Interviewer: The target is PhnB protein from Gracilibacillus: MRITPYISFDGKCEEAFLEYQRIFGGKIVTMLKYRDSPMVKEVDPDSHNRIIHASLQINDFILAGADTLHGNYKKPQGVFVILNFPEQLTAKKVFDSLSDGGEVLLPFEETFWSTGYGILVDRFGVPWKINCD

The starting nanobody, numbered sequentially like the target, is: QVQLVESGGGLVQAGDSLRLSCAASGRTDSILLAGWFRQAPGKERERVASIHIFLGETDYADSVKGRFTISRDNAKRTLYLQMNTLKPEDTAVYYCAALDIRLNLYWGQGTQVTVSS

Designer: All structures here are models, and the binding effects estimated from them have not been tested experimentally.

Interviewer: What do the binder mutations L32D and L33V do in CDR1?

Designer: Predicted binding is much weaker. Binder L32 originally rests against target I52 and H53, and L33 against target Y34 and I52. A charge beside a shortened side chain may disrupt this largely nonpolar patch, but the variant has no reliable pose to confirm that.

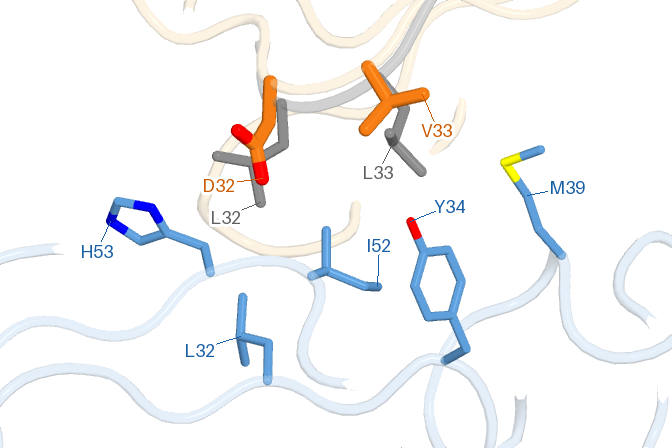
L32D and L33V, laid onto the earlier pose near target Y34, I52 and H53, with old side chains gray, new ones orange and target residues blue. In every panel, a dashed line is a polar contact in that particular model; the text goes by what most predictions agree on, which may be fewer bonds.

Interviewer: What about L32F, with L103I in CDR3?

Designer: The predicted effect is negative. Binder F32 keeps the leucine's partners, while I103 still touches target L32 but loses S37. Contacts shift elsewhere too, so neither mutation can be singled out.

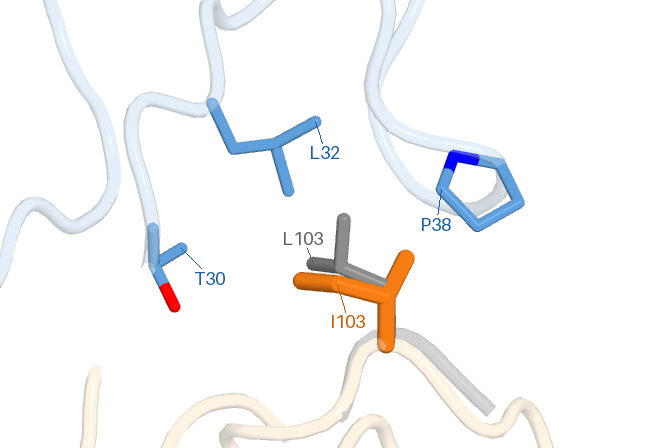
L103I near target T30, L32 and P38, with the old binder laid onto the new pose.

Interviewer: And L32N, with H52V in CDR2?

Designer: That is a large predicted loss. Binder H52 normally hydrogen-bonds to the backbone of target I52 and touches A66. Valine's side chain cannot form that bond, and asparagine makes position 32 polar. Either could matter, and the new pose is too uncertain to interpret.

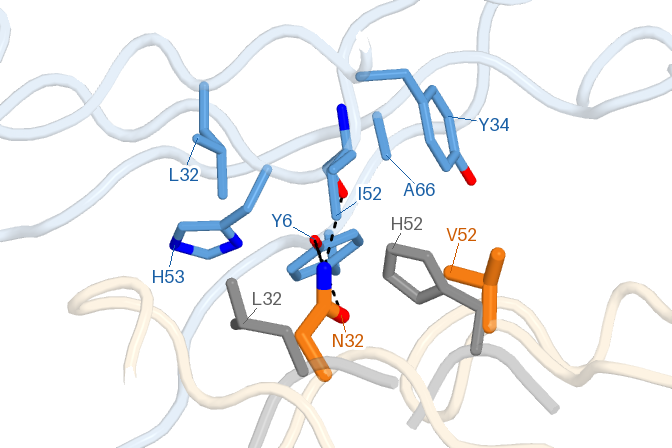
L32N and H52V near target I52, H53 and A66.

Interviewer: How do F54K and E57L fare in CDR2?

Designer: Predicted affinity is lower. Binder F54 touches target Y6 and H53, whereas lysine keeps only Y6. Binder E57 lies along a target loop, hydrogen-bonding to N72 and the L69 backbone. Leucine forms neither bond and touches only T68, a plausible cost.

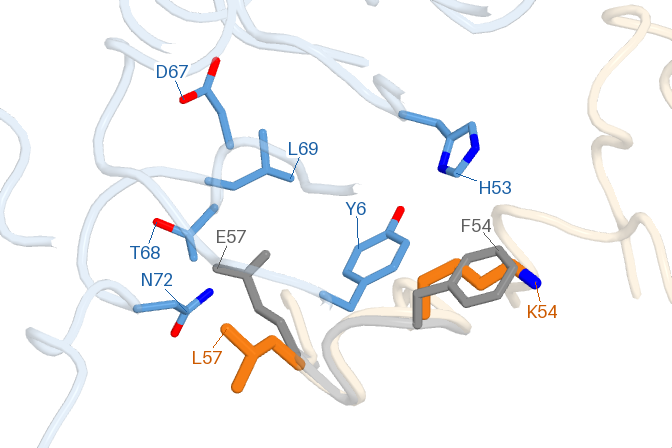
F54K and E57L near target Y6, H53, T68, L69 and N72.

Interviewer: What happens with F54L and L55G?

Designer: Predicted binding weakens. Binder L54 keeps target Y6 but loses H53. L55 originally fits among target Y6, S8, A66 and T68, while glycine merely grazes Y6. Emptying that space may outweigh a new salt bridge between binder framework R45 and target E42.

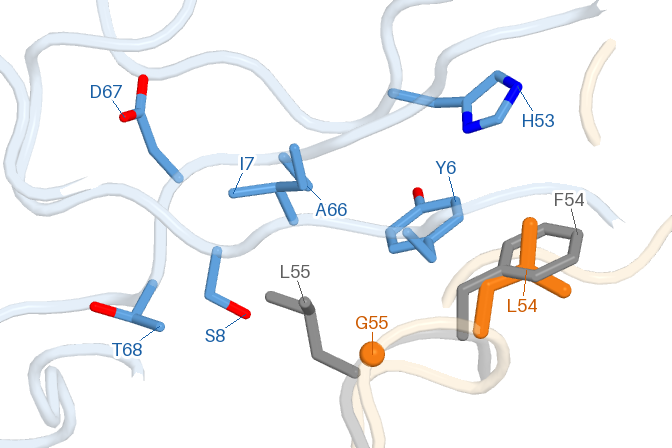
F54L and L55G near target Y6, S8, H53, A66 and T68.

Interviewer: And H52Y alone?

Designer: The predicted loss is large. No dependable pose emerges, but the bigger ring may not fit where histidine meets target A66 and bonds to the I52 backbone. The best design so far remains the starting one.

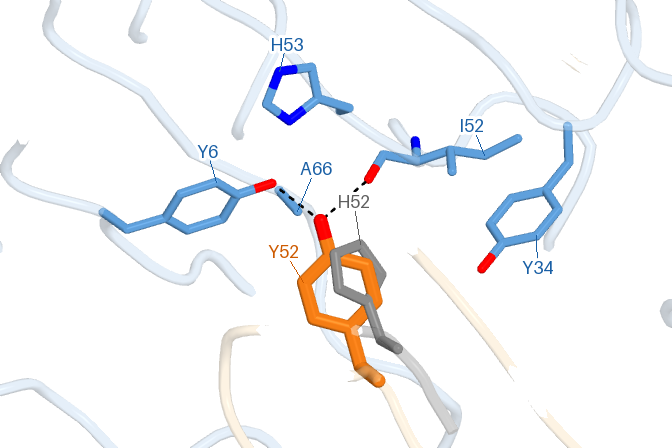
H52Y near target Y6, I52 and A66.

Interviewer: What does a step with F54H and L103M bring?

Designer: A predicted gain, so both carry forward. Binder H54 keeps target Y6 and gives up H53. M103 retains target L32 and S37 and adds D36 and I52, perhaps because its long, flexible chain reaches farther. The salt bridge from binder R45 to target E42 also forms. The mutations' separate contributions are unknown.

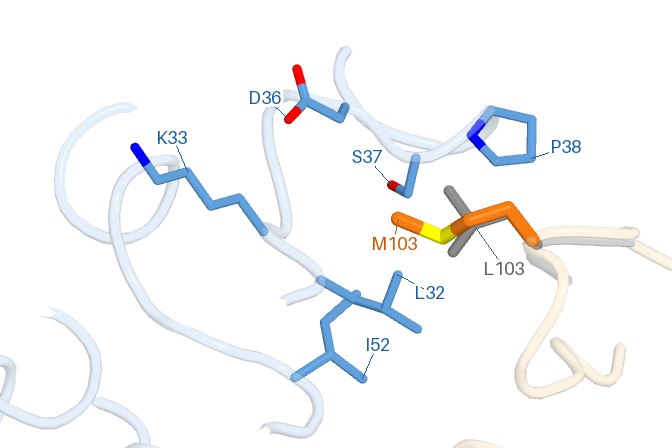
L103M near target L32, D36, S37 and I52.

Interviewer: From there, what about L33V with L105F in CDR3?

Designer: Predicted affinity falls relative to the best design so far. Binder V33 trades target Y34 and I52 for M39, while F105 adds M39 to the leucine's contact with P38. The salt bridge disappears and binder M103 loses target I52, which may offset the new contacts.

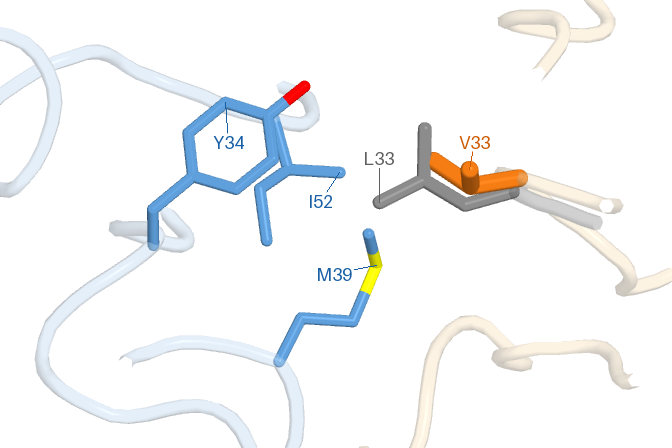
L33V near target Y34, M39 and I52.

Interviewer: How about H54Q, with I101N in CDR3?

Designer: The predicted effect is negative. Binder Q54 still meets target Y6, but N101 gives up the isoleucine's contact with target H53 and only brushes target L32. Position 101 may need a nonpolar side chain, though this pair cannot establish that.

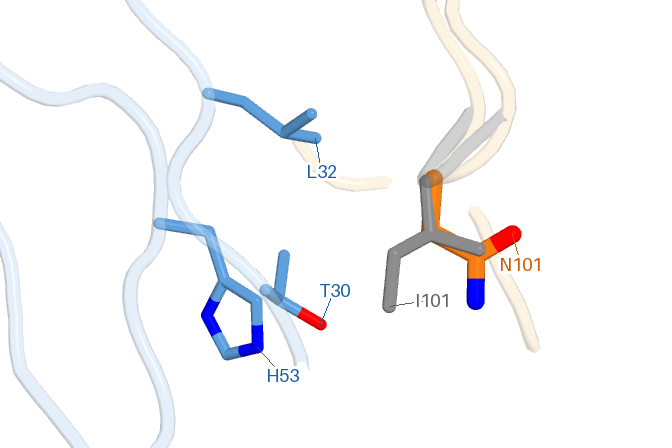
I101N near target T30, L32 and H53.

Interviewer: What does E57D do by itself?

Designer: Predicted binding is stronger, making this the best design so far. Aspartate keeps the hydrogen bonds to target N72 and the L69 backbone and still touches T68, though it no longer packs against L69. A shorter acid may make those bonds with less flexibility to give up, but the contacts alone don't explain the gain.

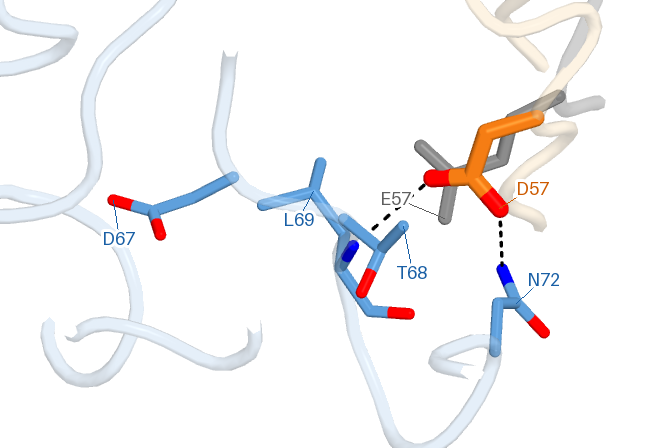
E57D near target T68, L69 and N72.

Interviewer: And L105F on its own?

Designer: It gives a predicted loss. The ring touches target P38, just as leucine does. As in the earlier step with L105F, the salt bridge goes and binder M103 loses target I52, suggesting that the bulky ring shifts how the binder sits.

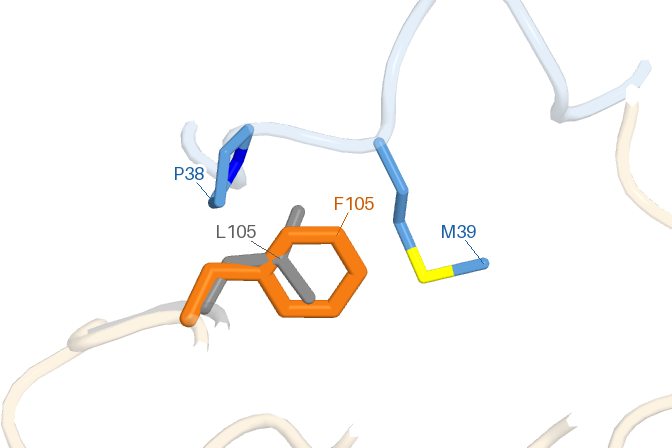
L105F near target P38 and M39.

Interviewer: What follows from L32G, with L99N in CDR3?

Designer: Predicted affinity is far lower. Binder G32 loses target H53 and scarcely reaches I52. N99 swaps the leucine's contact with target P38 for M39 and a hydrogen bond to S37. That bond probably cannot repay the lost nonpolar packing, and the salt bridge also breaks.

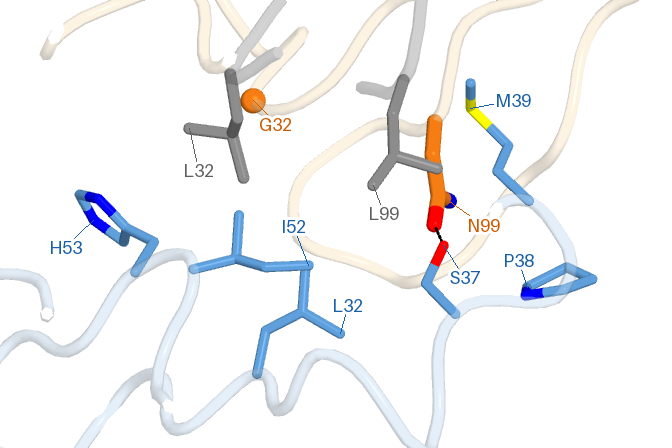
L32G and L99N near target S37, P38, M39, I52 and H53.

Interviewer: And L32Y with L99I?

Designer: Predicted binding is much weaker. Binder I99 keeps target P38 and adds M39, but Y32 touches only H53. Both binder positions 32 and 33 lose target I52, and the salt bridge goes. Tyrosine may be too bulky here, although its effect isn't isolated.

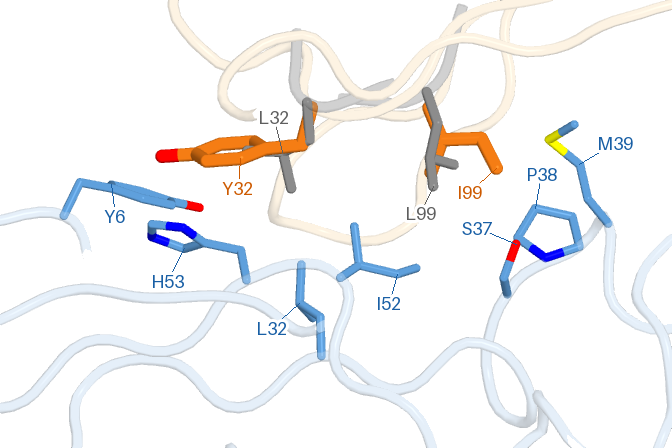
L32Y and L99I near target P38, M39, I52 and H53.

Interviewer: What if H54F and M103L restore those starting residues?

Designer: Predicted affinity drops. Binder F54 touches target Y6, as histidine does. L103 keeps target L32, D36 and S37 but misses I52, and the salt bridge is lost. This supports keeping H54 and M103 together without separating their roles.

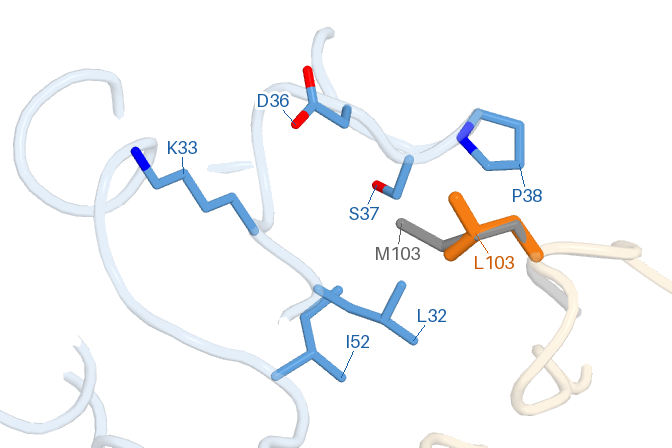
M103L near target L32, D36, S37 and I52.

Interviewer: What about G56D in CDR2, with L105M?

Designer: The predicted effect is positive, and both are kept. Neither glycine nor aspartate at binder position 56 makes a lasting target contact. M105 reaches target M39 as well as P38. F105 also reaches both in one losing variant, so methionine's flexibility may matter, or D56 may help indirectly.

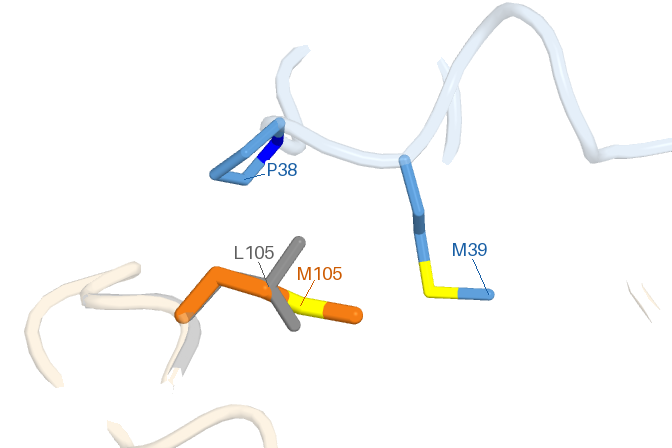
L105M near target P38 and M39.

Interviewer: Which design is best overall?

Designer: The one carrying F54H, G56D, E57D, L103M and L105M. Its modeled interface is confident, and its predicted binding is much stronger than at the start.

Its sequence is: QVQLVESGGGLVQAGDSLRLSCAASGRTDSILLAGWFRQAPGKERERVASIHIHLDDTDYADSVKGRFTISRDNAKRTLYLQMNTLKPEDTAVYYCAALDIRMNMYWGQGTQVTVSS

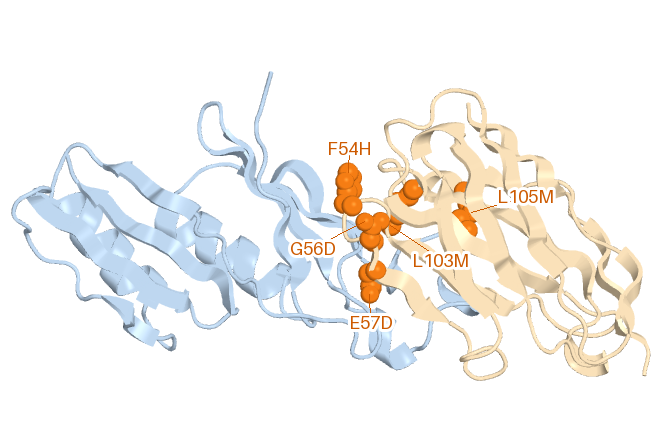
The final complex, with the target pale blue, the binder pale orange and side chains that differ from the start as orange spheres.

Interviewer: What does this target want from a binder?

Designer: The predictions favor leucines at binder positions 32 and 33 against target Y34, I52 and H53. In CDR2, they favor H52 bonding to the target I52 backbone, H54 against target Y6, and L55 filling the space by target A66 and T68. The short acid D57 suits target N72 and the L69 backbone, while neighboring D59 bonds to target H70.

In CDR3, they favor nonpolar L99 and I101 against target P38 and H53, with flexible methionines at 103 and 105 along target D36 to M39. Binder framework F37 adds contact with target M39, and R45 pairs with target E42.

The clearest things to avoid are tyrosine at binder position 52 and phenylalanine at 105, each a predicted loss on its own. The predictions also disfavor replacing binder L32, emptying position 55, removing the acid at 57 or making 99 and 101 polar, though that evidence comes entirely from paired mutations.